How does a binder grip a helix whose exposed face mixes greasy side chains with hydroxyls and charges? Covering the nonpolar parts is usually favorable, but polar groups buried along the way need hydrogen-bond partners. This is the problem posed by type II secretion system protein I of Serratia marcescens, approached here with a nanobody. All structures and outcomes come from computation, with nothing measured in the laboratory.

Target sequence: MRSLSAIEAKTVALWVADNQLTLLQLDPRPPTLAWHSGTTVMAGETWHWRYRGRETSDAGMRAIAIEVRRDPQDRNALVEMLTYRALP

Starting nanobody: QVQLQESGGGLVQAGGSLRLSCVASGRISSNNLNVWFRQAPGKERKFVAAIGPSLTVYAESVKGRFTISRDNAKNTVHLQMNSLKPEDTAVYYCHSLDPESKEQYWGKGTQVTVSS

Predicted starting complex, target first:
Amino acid sequence: MRSLSAIEAKTVALWVADNQLTLLQLDPRPPTLAWHSGTTVMAGETWHWRYRGRETSDAGMRAIAIEVRRDPQDRNALVEMLTYRALP
Amino acid sequence: QVQLQESGGGLVQAGGSLRLSCVASGRISSNNLNVWFRQAPGKERKFVAAIGPSLTVYAESVKGRFTISRDNAKNTVHLQMNSLKPEDTAVYYCHSLDPESKEQYWGKGTQVTVSS
Repeated sequence: MRSLSAIEAKTVALWVADNQLTLLQLDPRPPTLAWHSGTTVMAGETWHWRYRGRETSDAGMRAIAIEVRRDPQDRNALVEMLTYRALP
Repeated sequence: QVQLQESGGGLVQAGGSLRLSCVASGRISSNNLNVWFRQAPGKERKFVAAIGPSLTVYAESVKGRFTISRDNAKNTVHLQMNSLKPEDTAVYYCHSLDPESKEQYWGKGTQVTVSS
């Protein structure tokens, strides 16, 4: 089994985050403020993601924080990002 | 066979701007994740910015100064670099992940040099 290099792993982790955001945009329910966790298999490895909604100063807008890790026990996520979604 | 070619690098004074382009020679889907990395002399290659179907993300050191964009009709990804600093001096690499084939493609890099 071939290991991904650190740069290859960063790119796959970014893709995992993008994939989760795409799925969240298809769900009419905005994400809650609690962490939601799961996995995605990509490039022969299991990637561990979690996301949550965060309140903003704009009641019509919700922030989404998402993290992706190769090892779920890692202190630091390989990808950490914040994006925004309009509320219905 | 996808090949990536960067252009738009060069020498610029601090505070100036450059626009990098990355052109793909083969089919590159709008579903690909496209990334810019950079490598400063004596340092490891580092993430700069990424654009995918749903996300646009920047390294903290470039937020507010750099903008990544994609022109799907032209198979081209751009990096607009404004308010350049000497710390931005590096070789900039274009990178693409095809989620269907799982293949990753790299360009050969373009040099950006920012003088004081």

Numbering runs sequentially along each chain rather than following an antibody scheme. The nanobody's loops and framework meet a helical stretch of the target from Ile7 to Thr22, along with the strand residues Met42 and Met81. Every mutation is in the nanobody, and each variant is compared with the parent sequence, the best design up to that point.

What does L55V do in CDR2?

Prediction: The variant ranks far worse. Leu55 rests against the target's Ala17, Asp18 and Met81, and its backbone hydrogen-bonds to Asp18. With valine, the complex cannot be modelled reliably, so any explanation is tentative, but the shorter side chain may fail to reach Met81.

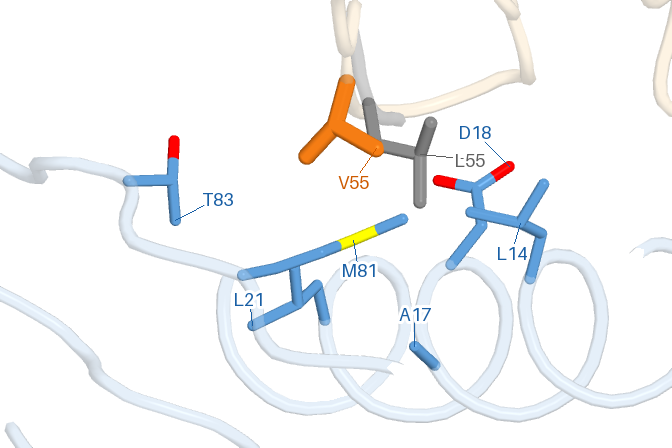
L55V near target Ala17, Asp18 and Met81, with the old side chain gray, the new one orange and target residues blue. Only one of the repeated predictions is pictured each time, with dashes for its possible hydrogen bonds; a bond that most other predictions lack is treated as absent in the text.

How does P99F fare in CDR3?

Prediction: It ranks lower. Pro99 lies against the target's Trp15, whereas the phenylalanine variant yields no trustworthy binding arrangement. Proline may supply a loop shape or compact fit that the larger ring cannot.

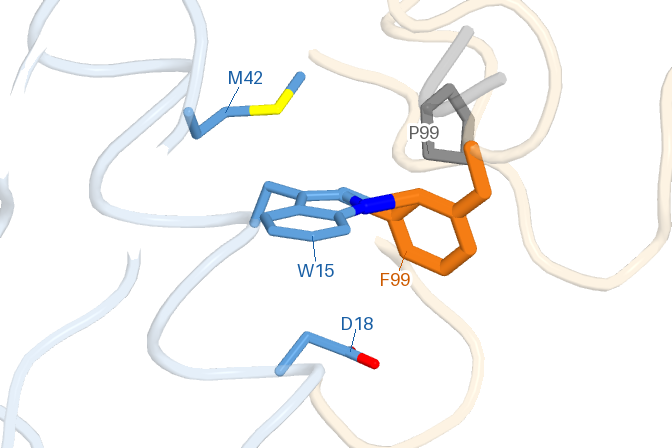
P99F with target Trp15, Asp18 and Met42.

What about Q104F, also in CDR3?

Prediction: The modelled interface improves. Gln104 touches only Glu8 of the target, while phenylalanine keeps that contact and adds Leu4, Thr11 and Val12. The ring probably covers nonpolar surface that the polar amide leaves unused. Q104F enters the parent sequence.

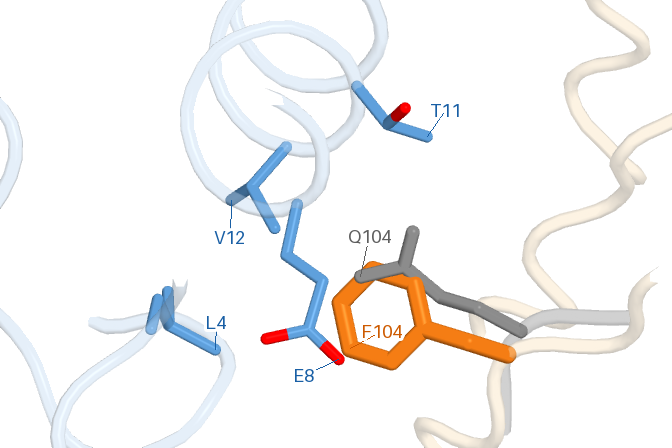
Q104F with target Leu4, Glu8, Thr11 and Val12.

What follows from L97I in the same loop?

Prediction: This mutation is predicted to weaken binding. Leu97 contacts the target's Thr11, Val12, Trp15 and Met42, but isoleucine lets go of Val12 and Trp15. Elsewhere, the binder's Ser54 gains a hydrogen bond to the Thr22 backbone and Leu55 leaves Ala17. The two side chains are isomers, so shape is the likely cause: branching nearer the backbone seems to fit this patch less well.

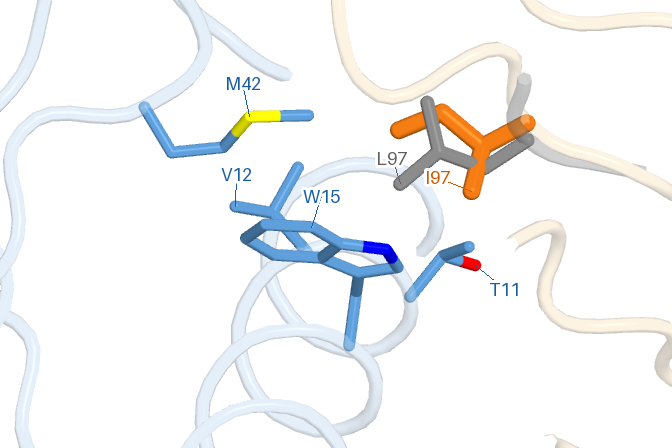
L97I with target Thr11, Val12, Trp15 and Met42.

How does CDR2 respond to L55N?

Prediction: The modelled interface deteriorates sharply. Asparagine forms additional hydrogen bonds with the target's Asp18 but gives up leucine's contacts with Ala17 and Met81. The binder's Ser54 also loses its backbone bond to Asp18, and Val57 parts from target Leu14. The new polar bonds apparently cannot repay these losses.

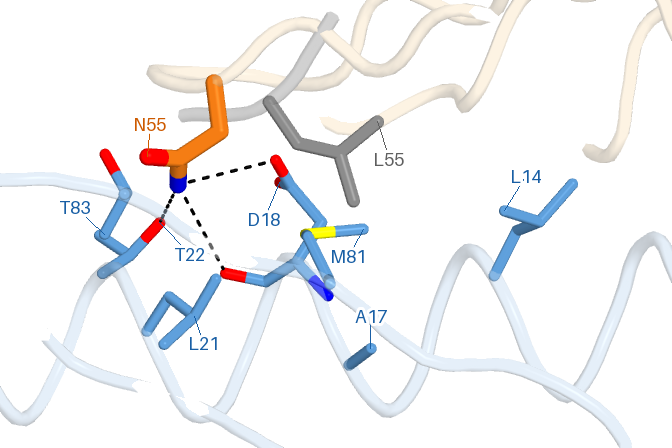
L55N with target Ala17, Asp18 and Met81.

What happens with P53R, nearby in CDR2?

Prediction: The variant ranks higher and becomes the parent sequence. Pro53 only grazes the target's Asp18, whereas Arg53 makes a backbone hydrogen bond to it. Contact with target Leu14 also passes from the binder's Val57 to Leu55. Proline lacks a backbone NH, so providing that donor may explain the gain.

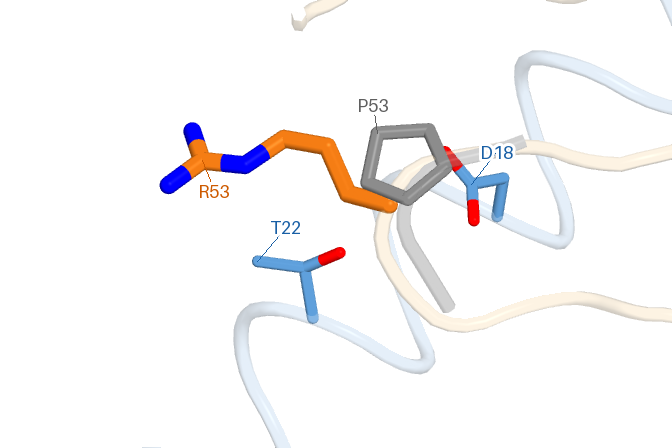
P53R with target Asp18 and Thr22.

What is the effect of L55M?

Prediction: The ranking is essentially unchanged, and leucine stays. Methionine preserves the contacts with target Leu14, Ala17, Asp18 and Met81, as well as the backbone bond to Asp18. It also reaches Leu21, and the binder's Val57 returns to Leu14. A long, flexible, nonpolar side chain seems an adequate substitute here.

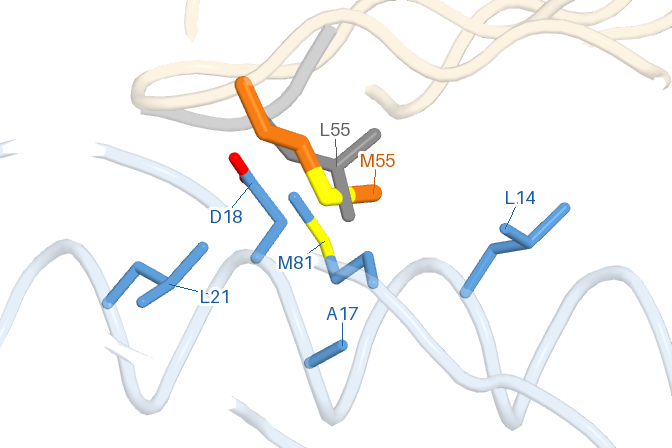
L55M with target Leu14, Ala17, Asp18, Leu21 and Met81.

How does K102L play out in CDR3?

Prediction: It ranks about level with the parent sequence and is not kept. Lys102 leans on the target's Met42, and leucine touches both Met42 and Ala43. Lysine's hydrocarbon stem may already provide what packing is useful, with its charge counting for little.

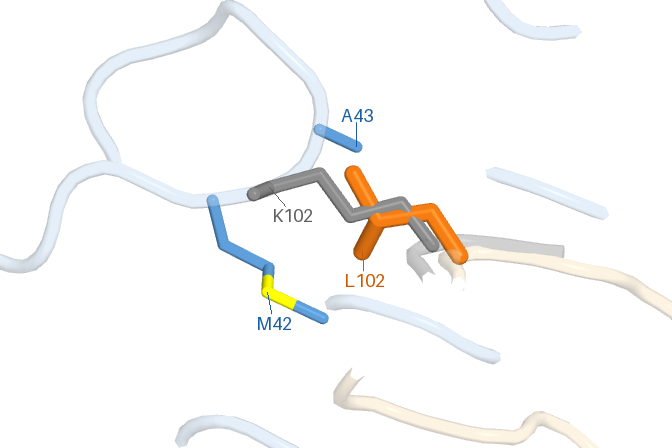
K102L with target Met42 and Ala43.

And K102Q?

Prediction: The modelled interface holds steady, so lysine remains. Glutamine keeps the contact with target Met42 and hydrogen-bonds to the Ala43 backbone, while the binder's Val57 comes away from Met81. The added bond brings no net benefit, perhaps because water can satisfy the same groups.

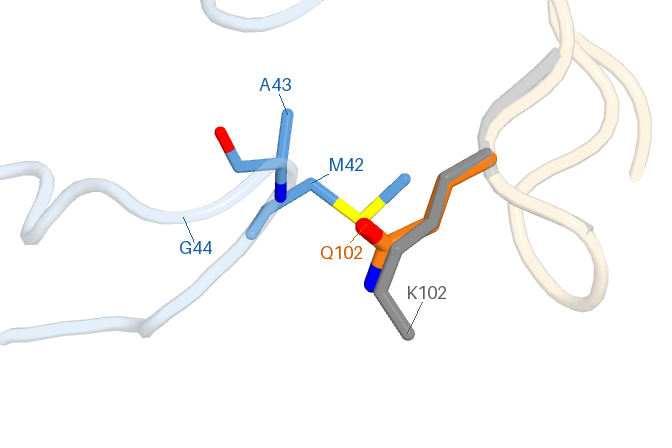
K102Q with target Met42, Ala43 and Gly44.

What does L97F do in CDR3?

Prediction: It is predicted to strengthen binding, and it joins the parent sequence. Phenylalanine meets the same target residues as leucine, namely Thr11, Val12, Trp15 and Met42, while the binder's Lys102 picks up Ala43. The contacts alone scarcely explain the gain. A broad ring may fill this largely nonpolar patch more completely than either leucine or isoleucine.

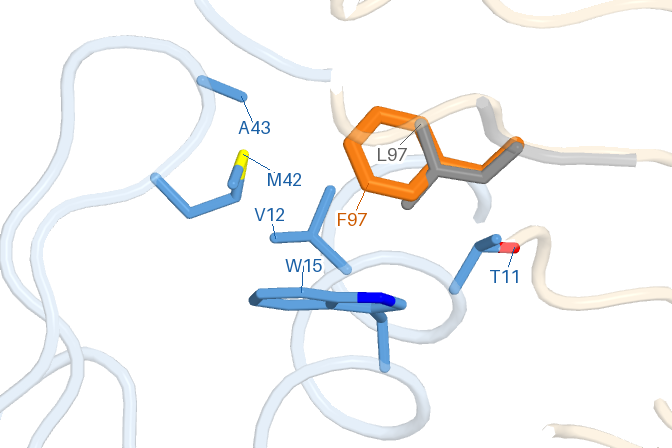
L97F with target Thr11, Val12, Trp15, Met42 and Ala43.

What comes of V35T in CDR1?

Prediction: The variant ranks much the same and is set aside. Valine and the similarly shaped threonine both just brush the target's Thr11. Around them, the binder's Phe37 gains contact with Thr11, Phe97 loses it, and His95 loses its hydrogen bond there. Leu55 also leaves target Leu14. These shifts have little net effect.

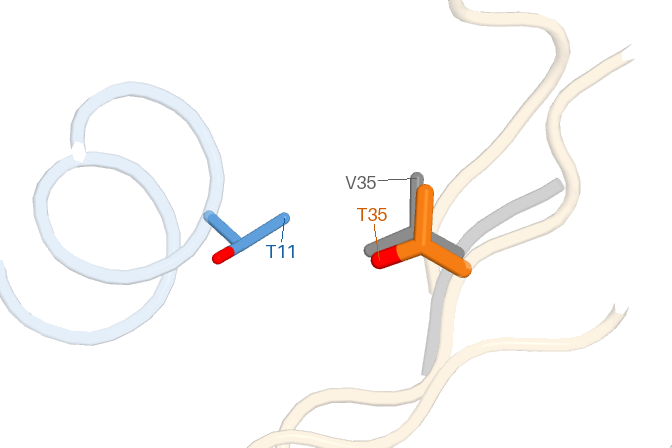
V35T with target Thr11.

What about V35Q?

Prediction: There is no clear change in rank, and valine stays. Glutamine is long enough to hydrogen-bond to the target's Thr11, which valine hardly reaches. However, framework Arg45 parts from target Ile7, and Phe47 from Lys10 and Leu14. The new bond and the lost packing may cancel.

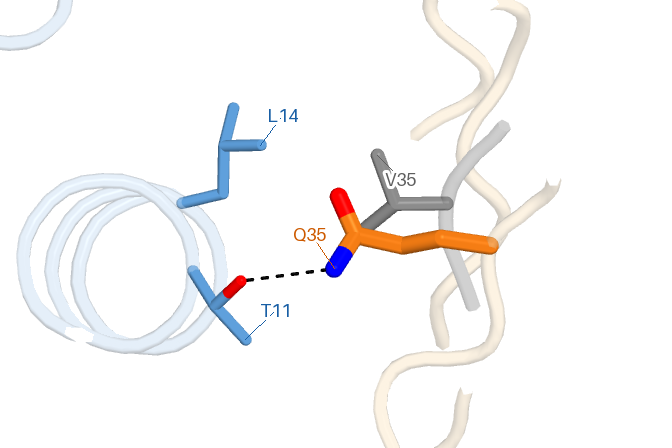
V35Q with target Thr11 and Leu14.

How does R53L fare in CDR2?

Prediction: It ranks alongside the parent sequence, which keeps arginine. Leucine retains the backbone bond to target Asp18 but lacks the contact that Arg53 now makes with Thr22. In CDR3, Phe97 replaces Lys102 against target Ala43, and Phe104 leaves Thr11. Since an uncharged residue serves equally well, the advantage over proline probably lies in the backbone.

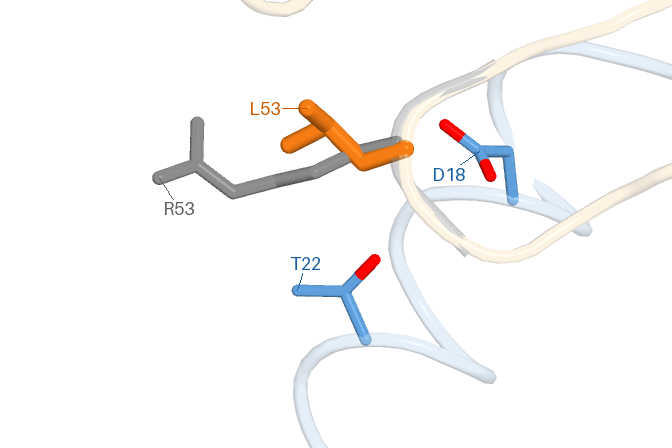
R53L with target Asp18 and Thr22.

What follows from L33Y in CDR1?

Prediction: This mutation is predicted to diminish binding. Leu33 nestles against the target's Thr11, Leu14 and Trp15. Tyrosine keeps Leu14 and Trp15 but trades packing on Thr11 for a hydrogen bond to its backbone, and the binder's Asn31 loses a backbone bond to Trp15. The larger ring may crowd this spot and displace the loop.

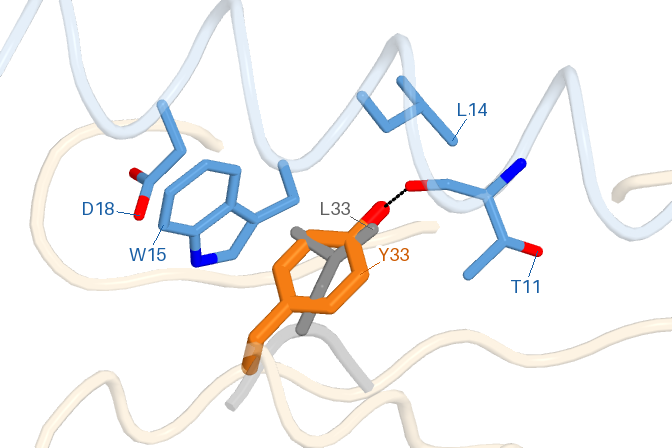
L33Y with target Thr11, Leu14, Trp15 and Asp18.

What is the effect of L55H in CDR2?

Prediction: The modelled interface is about as good as before, and leucine is retained. Histidine gives up target Leu14 and Ala17 but keeps Met81 and the backbone bond to Asp18. It also hydrogen-bonds to Asp18 and Thr83 and packs against Leu21 and Thr83. Meanwhile, the binder's Ser54 leaves Leu21 and Phe97 gains Ala43. Polarity thus seems acceptable if the side chain still reaches Met81, as leucine, methionine and histidine do and asparagine does not.

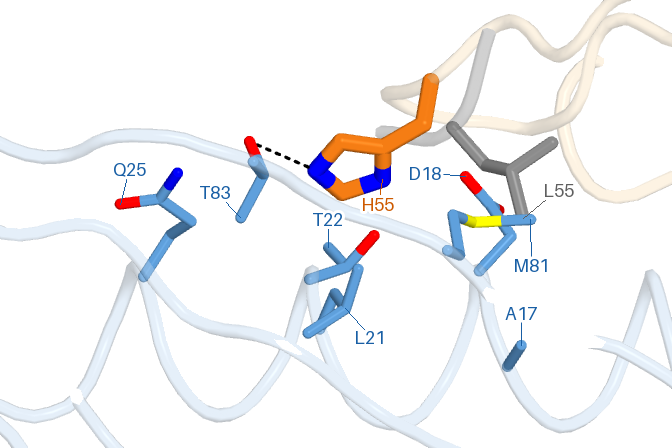
L55H with target Asp18, Leu21, Met81 and Thr83.

How does K102R fare in CDR3?

Prediction: The ranking barely moves, and the parent sequence stands. Lysine touches target Met42 and Ala43, while arginine touches only Ala43, and the binder's Leu55 slips off Leu14. With leucine and glutamine also neutral, position 102 appears to ask little of its side chain.

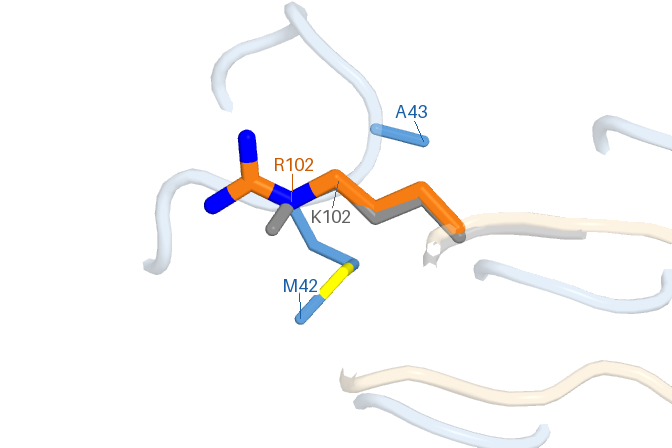
K102R with target Met42 and Ala43.

Which design ranks best overall?

It carries P53R, L97F and Q104F, ranks far better than the starting nanobody, and has a confidently predicted interface.

Final sequence: QVQLQESGGGLVQAGGSLRLSCVASGRISSNNLNVWFRQAPGKERKFVAAIGRSLTVYAESVKGRFTISRDNAKNTVHLQMNSLKPEDTAVYYCHSFDPESKEFYWGKGTQVTVSS

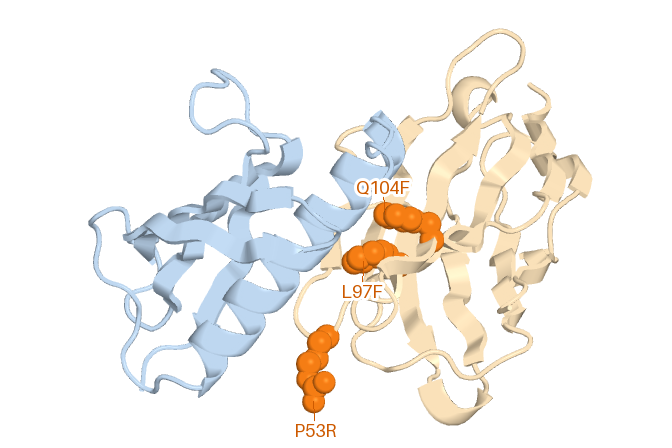
The final complex, with the target pale blue, the binder pale orange and side chains that differ from the start as orange spheres.

What does this target want from a binder?

The predictions favor aromatic rings at binder positions 97 and 104, which together cover the target's Leu4, Glu8, Thr11, Val12, Trp15 and Met42. Around Trp15, they prefer leucine to tyrosine at 33 and proline to phenylalanine at 99. In CDR2, they favor a backbone at 53 that can hydrogen-bond to target Asp18, and a side chain at 55 that reaches Met81, whether leucine, methionine or histidine.

The best model also has the binder's Ser54 hydrogen-bonding to Asp18, Thr22 and Gln25, and His95 to Thr11. Framework Phe37, Arg45 and Trp106 surround target Ile7, and Phe47 meets Lys10 and Leu14, though none of these binder residues is tested by mutation. Positions 35 and 102 tolerate every substitution tried.

The models argue against valine or asparagine at 55, isoleucine at 97 and proline at 53. More broadly, trading nonpolar packing for a side-chain hydrogen bond brings no predicted gain anywhere it occurs on this surface.